# Reshaping a nanobody against an OmpR/PhoB-type domain

The starting design was a 117-residue nanobody that sat against helices and loops of its target, an OmpR/PhoB-type domain-containing protein from Sphingomonadales. Every structure, gain, loss and tie described here was computed rather than measured.

Target sequence: MLSNHNFIPDVTACFCPNCGCNLRESERLAYGNIVIDERGDLWFEGQPLLLTRCQHLIVEALVRAKGRGLTRSFLATIIGGEIYDQTISKYIQRARDSFRHIEPGFDQITSLRGFGAYRWECRTSL

Starting nanobody: EVQLVESGGGLVQPGGSLRLSCAASGGDANLNEVGWFRQAPGKEREFVAAIDSPIGFTAYADSVKGRFTISADNSKNTAYLQMNSLKPEDTAVYYCAKIRSGGKFDWGQGTLVTVSS

Backbone model:
């Protein structure tokens, strides 16, 4: 795609040699009540959400898909695919449990029955 | 039965670029969900990149993020892997895989990429 999108002038400062600041604002995503910050950390309703590596990768993918469904097979592929004593549904449940420590009514990871897929449901803050 | 054929591999110097192609033909030749994997000599096959073309979603292994770009052209049943800033550690046989339900793959035969001075 043509990338004539106009951030270009100072986004090159992502090689800032002085401070090592993360200058990649284009990777930050705020999507309703969840934020993926410039370092890749997850914030849910303003609180940090700490997940294991596989859970983190799955949740980040679902959020960046912005409500589009991702199949279990696709999610398994992105977390390595080769190591699977655990199923994607177990990782999803553990992620839900972690969200529920922040919001007991958490319901924003939806199973798409019949498609073997999951999606992130966008909700406004509060 | 779908058949996948990779092409575009070869010998390249460090810092160079290559573009791999994966063409699907035969039975169900759609490449709606496609992964690229690689296997270096004496090592296990590892994930490189994947694309879900209908939704326009891509994912990358940490070791290639920012250097490799996966894409697909559904009208040609072909997926691509643009590999930039190649390093000797990228030397491997690269395989494309059609991702199917249940975590099953249809694999290509592979194309060799060698990054060496």
């Amino acid at each position: 795609m043509l990338s004539n999108h106009n951030f270009i002038p100072d986004v090159t400062a992502c090689f800032c040699p002085n401070c090592g600041c993360n200058l990649r604002e284009s990777e930050r995503l705020a999507y309703g009540n969840i934020v993926i910050d410039e370092r890749g950390d997850l914030w849910f309703e303003g609180q940090p959400l700490l997940l294991t590596r596989c859970q983190h990768l799955i949740v980040e993918a679902l959020v960046r898909a912005k409500g589009r469904g991702l199949t279990r097979s696709f999610l398994a592929t992105i977390i390595g695919g080769e190591i699977y004593d655990q199923t994607i549904s177990k990782y999803i449940q553990r992620a839900r449990d972690s969200f529920r420590h922040i919001e007991p009514g958490f319901d924003q990871i939806t199973s798409l029955r019949g498609f073997g897929a999951y999606r992130w449901e966008c909700r406004t803050s509060l | 039965e779908v058949q996948l054929v990779e092409s575009g591999g070869g010998l390249v110097q460090p810092g160079g670029s290559l573009r791999l192609s994966c063409a699907a033909s035969g039975g169900d030749a759609n490449l709606n969900e496609v992964g690229w994997f690689r296997q270096a000599p004496g090592k296990e096959r590892e994930f490189v990149a994947a694309i879900d073309s209908p939704i326009g979603f891509t994912a990358y292994a940490d070791s290639v993020k920012g250097r490799f770009t996966i894409s697909a052209d559904n009208s040609k049943n072909t997926a691509y892997l643009q590999m930039n800033s190649l390093k000797p550690e990228d030397t491997a046989v690269y395989y494309c895989a059609k991702i199917r339900s249940g975590g099953k793959f249809d694999w290509g035969q592979g194309t060799l990429v060698t990054v060496s001075s």

Residues are numbered sequentially along each chain, with no antibody scheme. At the centre of the site lay a target helix bearing Ser73, Phe74, Thr77 and Ile78. The nanobody's CDR3 loop hydrogen-bonded to Ser73 through its backbone, while framework residues Phe37 and Phe47 covered Thr77. CDR2 reached across Phe74 to the target's Arg68 loop and a neighbouring helix, and CDR1 met Thr71.

## The three binding loops

Round 1 paired Ile55→Arg in CDR2 with Ser101→Gln in CDR3. With both included, the nanobody was predicted to underperform the starting design. Ile55 had rested against the target's Arg68 and made a backbone hydrogen bond to it, while Ser101 only grazed Ser73. The variant could not be placed reliably. Repulsion between two arginines is plausible, but neither substitution was tested alone.

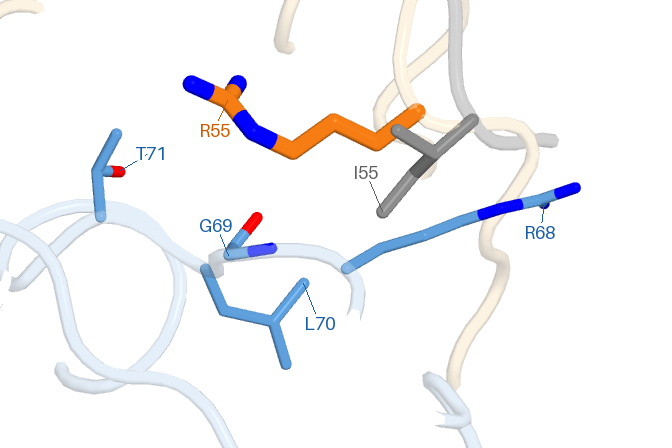
Ile55→Arg beside target Arg68 through Thr71, with the old side chain gray, the new one orange and target residues blue. The close-ups each come from a single predicted structure, whose polar contacts are dashed; the text follows the consensus of the predictions, so the two can differ.

Round 2's Glu33→Ser variant was a far weaker predicted binder than the starting design, still the current lead. From CDR1, Glu33 had hydrogen-bonded to the target's Thr71 and leaned on Phe74. Serine can also form hydrogen bonds but may have been too short to reach, and no dependable binding mode emerged.

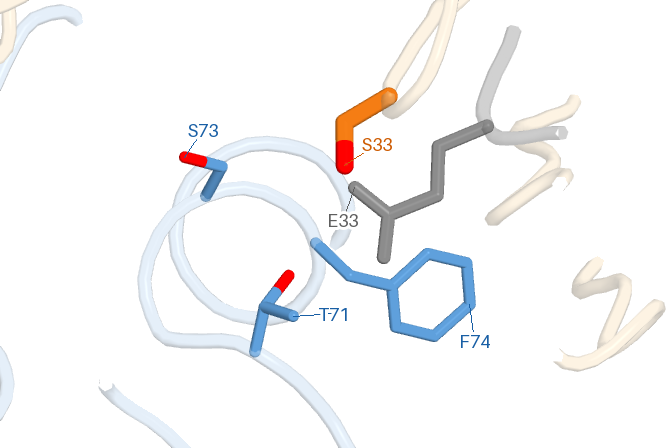
Glu33→Ser with target Thr71, Ser73 and Phe74.

In round 3, Ile99→Val sharply reduced predicted binding. Ile99, in CDR3, had nestled against Ser73 and Thr77 on the target's central helix. Valine is just one carbon smaller, yet the nanobody's position became uncertain, suggesting that this spot needed filling completely.

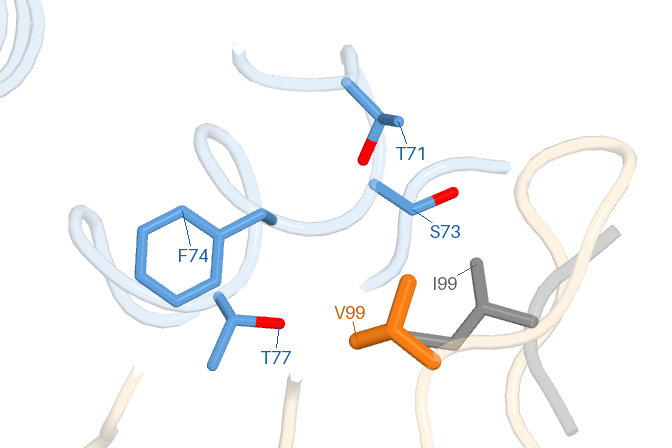
Ile99→Val with target Thr71, Ser73, Phe74 and Thr77.

Round 4's Ile99→Leu variant, modelled with the target, also appeared far weaker and had no trustworthy placement. Leucine matches isoleucine in size but branches one carbon farther out, so the fit against Ser73 and Thr77 probably depended on shape as well as volume.

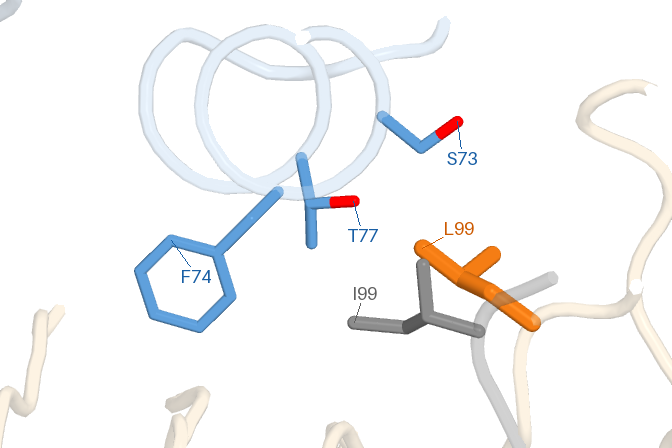
Ile99→Leu, overlaid on the earlier pose, with target Ser73, Phe74 and Thr77.

With Gly102→Thr in round 5, the nanobody was expected to fall far behind the current lead. Gly102 had supplied one of CDR3's backbone hydrogen bonds to the target's Ser73, and the variant found no clear docking position. Glycine permits turns that branched threonine resists, so the loop may have lost its shape.

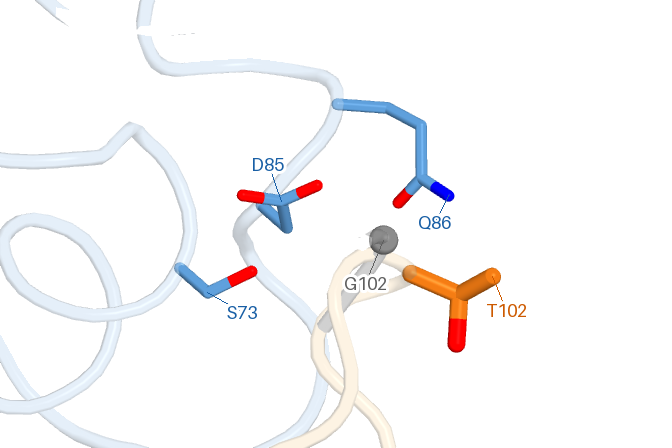
Gly102→Thr with target Ser73, Asp85 and Gln86.

## CDR2 and the target's Arg68–Thr71 loop

The Gly56→Asp variant of round 6 was a stronger predicted binder and became the current lead. Gly56 had only brushed the target's Arg68, whereas Asp56 made a backbone hydrogen bond to it. A negative charge near arginine may also have helped, although no salt bridge appeared.

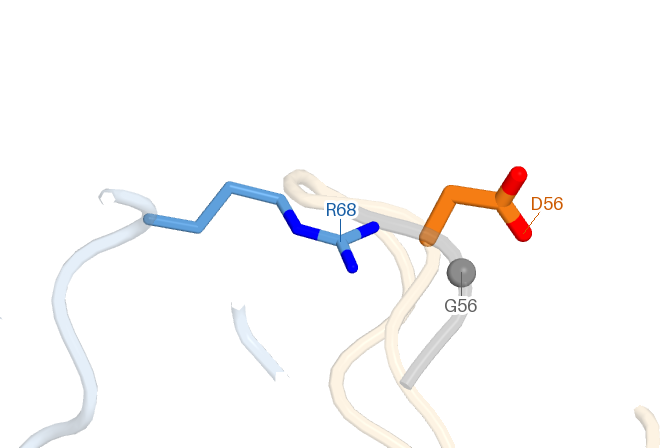
Gly56→Asp beside target Arg68.

In round 7, Phe57→Ile greatly weakened computed binding. The ring had spanned the target's Ala61, Arg64 and Ala65 on one helix, Leu70 in the loop and Phe74 on the central helix. Isoleucine lost Ala61 and Leu70, the nanobody shifted, and Asp56's new hydrogen bond disappeared. The smaller side chain apparently could not cover so broad a patch.

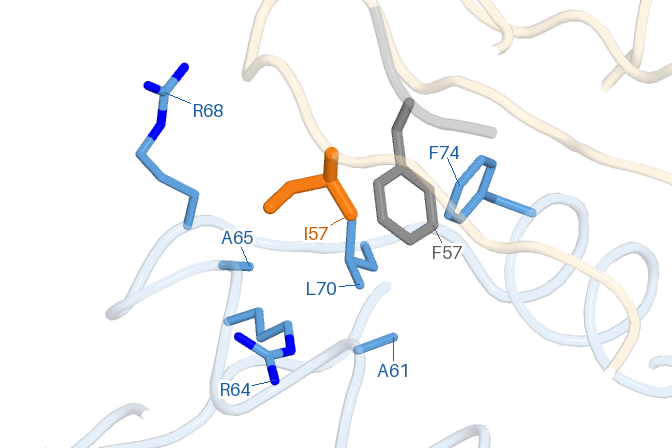
Phe57→Ile with target Ala61, Arg64, Ala65, Leu70 and Phe74.

Round 8's Glu33→Met variant looked far weaker in the modelled complex, and its placement was unreliable. Methionine offers roughly glutamate's reach without the carboxylate suited to bonding with the target's Thr71. Together with the serine result, this suggested that position 33 needed both length and polarity.

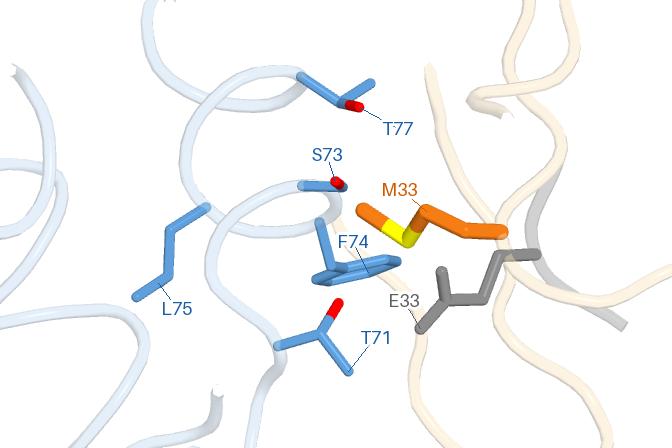
Glu33→Met, overlaid on the earlier pose, with target Thr71, Ser73 and Phe74.

## Both sides of the central helix

With Gly103→Tyr in round 9, the nanobody was predicted to track the current lead closely. In that lead, Gly103 only skimmed the target. Tyrosine lay against Arg72, Ser73, Ala76, Ile83, Asp85 and Ile88, bonded through its backbone to Ser73 and hydrogen-bonded to Asp85's backbone. The nanobody shifted, and its Ile99 gained contact with Phe74. The contacts do not explain why all this brought no gain, and tyrosine was not kept.

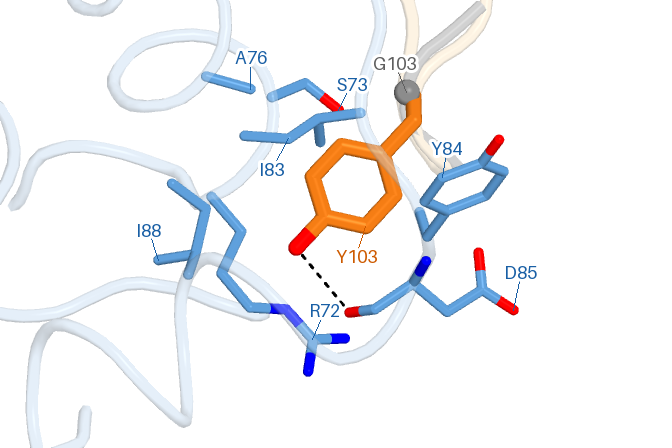
Gly103→Tyr, with the old binder overlaid on the new pose, among target Arg72, Ser73, Ala76, Ile83, Asp85 and Ile88.

Round 10's Phe57→Val variant was a weaker predicted binder than the current lead. Of the ring's target partners, valine retained only Ala65 and Leu70. Again the nanobody moved and Asp56 lost its bond to Arg68, hinting that the ring also helped position its neighbour.

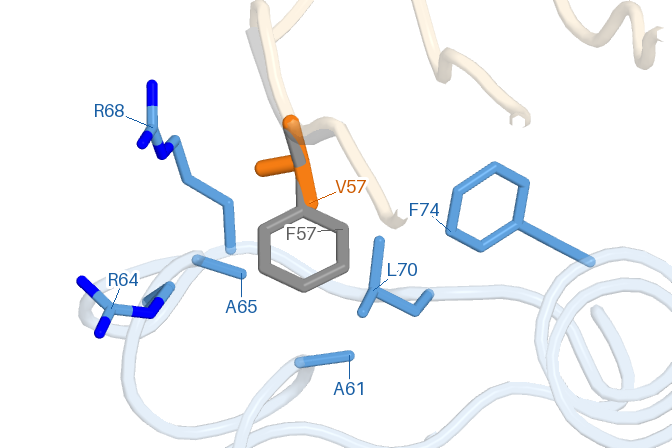
Phe57→Val, with the old binder overlaid on the new pose, near target Ala61, Arg64, Ala65, Leu70 and Phe74.

In round 11, Arg100→Asn cut predicted binding steeply and left no convincing complex. Arg100 had bonded to the target's Ser73 through its backbone, which asparagine could in principle do too. The contacts leave this loss unexplained.

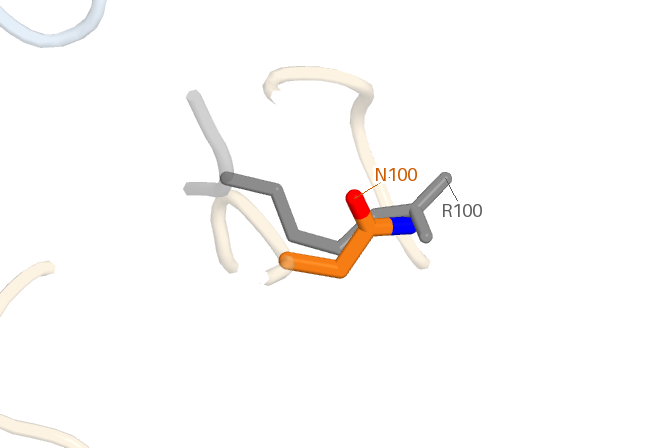
Arg100→Asn, overlaid on the earlier pose, with no target residue near enough to draw.

Modelled with the target, round 12's Ile51→Asp variant seemed much weaker and had no well-defined position. Ile51, in CDR2, had made only glancing contact with the target's Phe74. This residue usually points into a nanobody's core, so a charge there may have disturbed the loop's support.

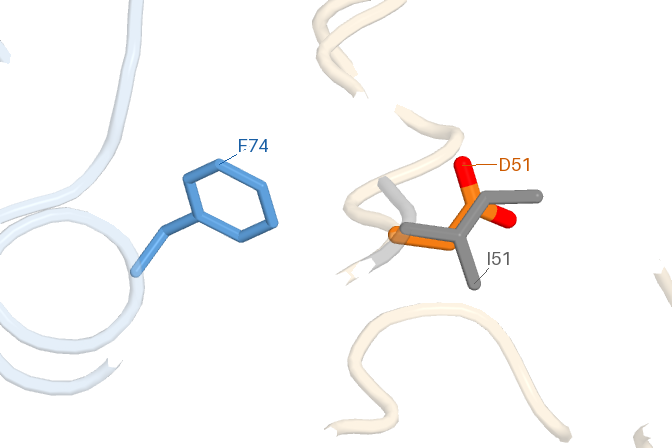
Ile51→Asp, overlaid on the earlier pose, near target Phe74.

With Phe57→Val and Ile99→Leu combined in round 13, the nanobody was expected to trail the current lead by a wide margin. The original residues had gripped the target's central helix from separate loops, and the variant could not be docked with confidence. Each substitution had already lost alone, and pairing them offered no rescue.

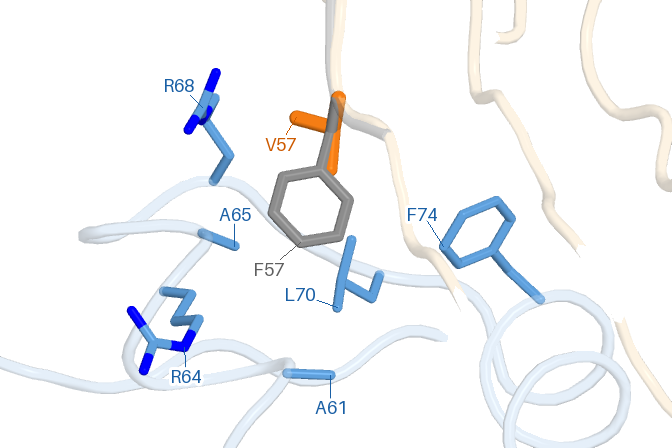
Phe57→Val in the double variant, overlaid on the earlier pose, with target Ala61, Arg64, Ala65, Leu70 and Phe74.

The Arg100→Leu variant of round 14 was a stronger predicted binder, and leucine joined Asp56 in the current lead. The backbone bond to the target's Ser73 was unchanged, so contacts do not account for the gain. Simply removing the charge was not enough, since asparagine had done that too. Leucine may have better supported the loop's bound shape.

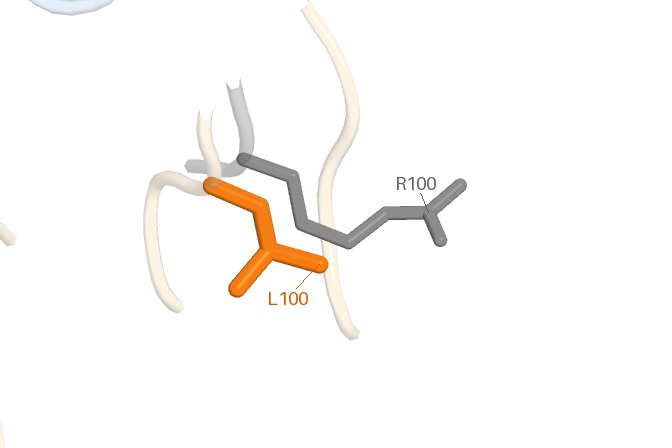
Arg100→Leu, with no target residue near enough to draw.

## The edge by the target's Gly80–Glu82 loop

In round 15, Thr58→Ala and Phe105→Leu together boosted predicted binding, and both were carried forward. Position 58 in CDR2 had no lasting target contact before or after. In CDR3, Leu105 kept phenylalanine's contacts with the target's Gly81 and Glu82 but released Thr77.

Elsewhere, the nanobody's Phe37 reached Gly80 and its Phe57 reached Arg68, while its Lys65 came near the target's similarly charged Arg64. The nanobody's Glu33 and Ala59 lost their packing against Phe74 and Ile78, respectively. The interface may have settled more comfortably overall, but neither substitution can take sole credit.

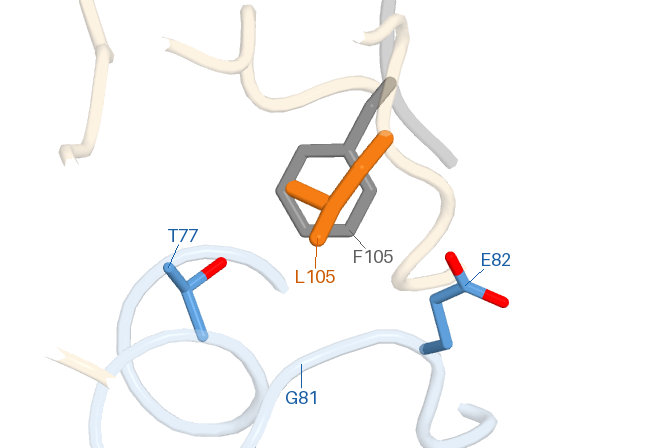
Phe105→Leu with target Thr77, Gly81 and Glu82.

Round 16's Leu105→Lys variant appeared weaker than the current lead when modelled. Lysine left the target's Gly81 and Glu82 to lie against Thr77 and hydrogen-bond to it, forming no salt bridge with the glutamate. The nanobody's Ala59 regained Ile78, and its Gly102 added a backbone bond to Asp85. Those gains were apparently outweighed as Phe37 lost Gly80, Phe57 lost Arg68, and a salt bridge between the nanobody's Lys65 and the target's Glu60 broke.

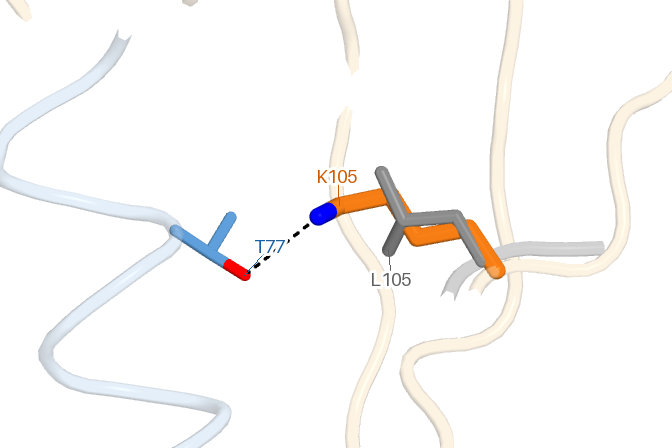
Leu105→Lys, with the old binder overlaid on the new pose, beside target Thr77.

## The whole interface

The best design came from round 15 and carried Gly56→Asp, Thr58→Ala, Arg100→Leu and Phe105→Leu. It was predicted to bind far better than the start, with a confidently modelled interface.

Final nanobody: EVQLVESGGGLVQPGGSLRLSCAASGGDANLNEVGWFRQAPGKEREFVAAIDSPIDFAAYADSVKGRFTISADNSKNTAYLQMNSLKPEDTAVYYCAKILSGGKLDWGQGTLVTVSS

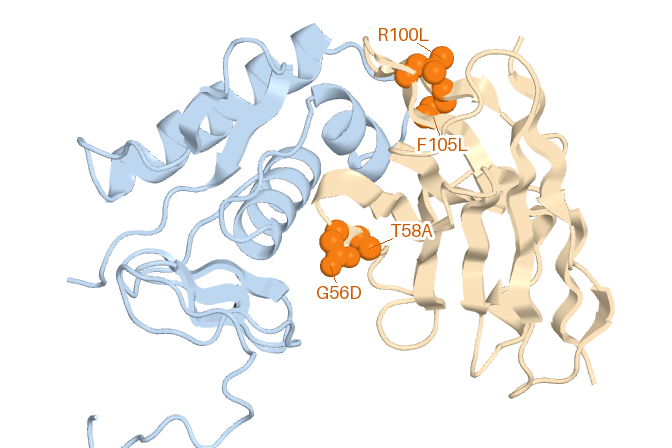
The final complex, with the target pale blue, the nanobody pale orange and side chains that differ from the start as orange spheres.

Against this target, the predictions favored a binder with a broad aromatic ring at position 57 bridging two helices, isoleucine at 99 against the central helix, and glutamate at 33 reaching Thr71. Framework phenylalanines at 37 and 47 covered Thr77 but were never varied. CDR3 held Ser73 through its backbone and did best with leucine at 100 and glycine at 102. Toward the edges, the predictions favored aspartate at 56 beside Arg68, and leucine at 105 when accompanied by alanine at 58.

They argued against shrinking Phe57, reshaping Ile99, giving position 33 a short or nonpolar side chain, and introducing aspartate at 51, asparagine at 100, threonine at 102, lysine at 105 or the Arg55 and Gln101 pair. Extra contact alone, as with tyrosine at 103, did not guarantee better predicted binding.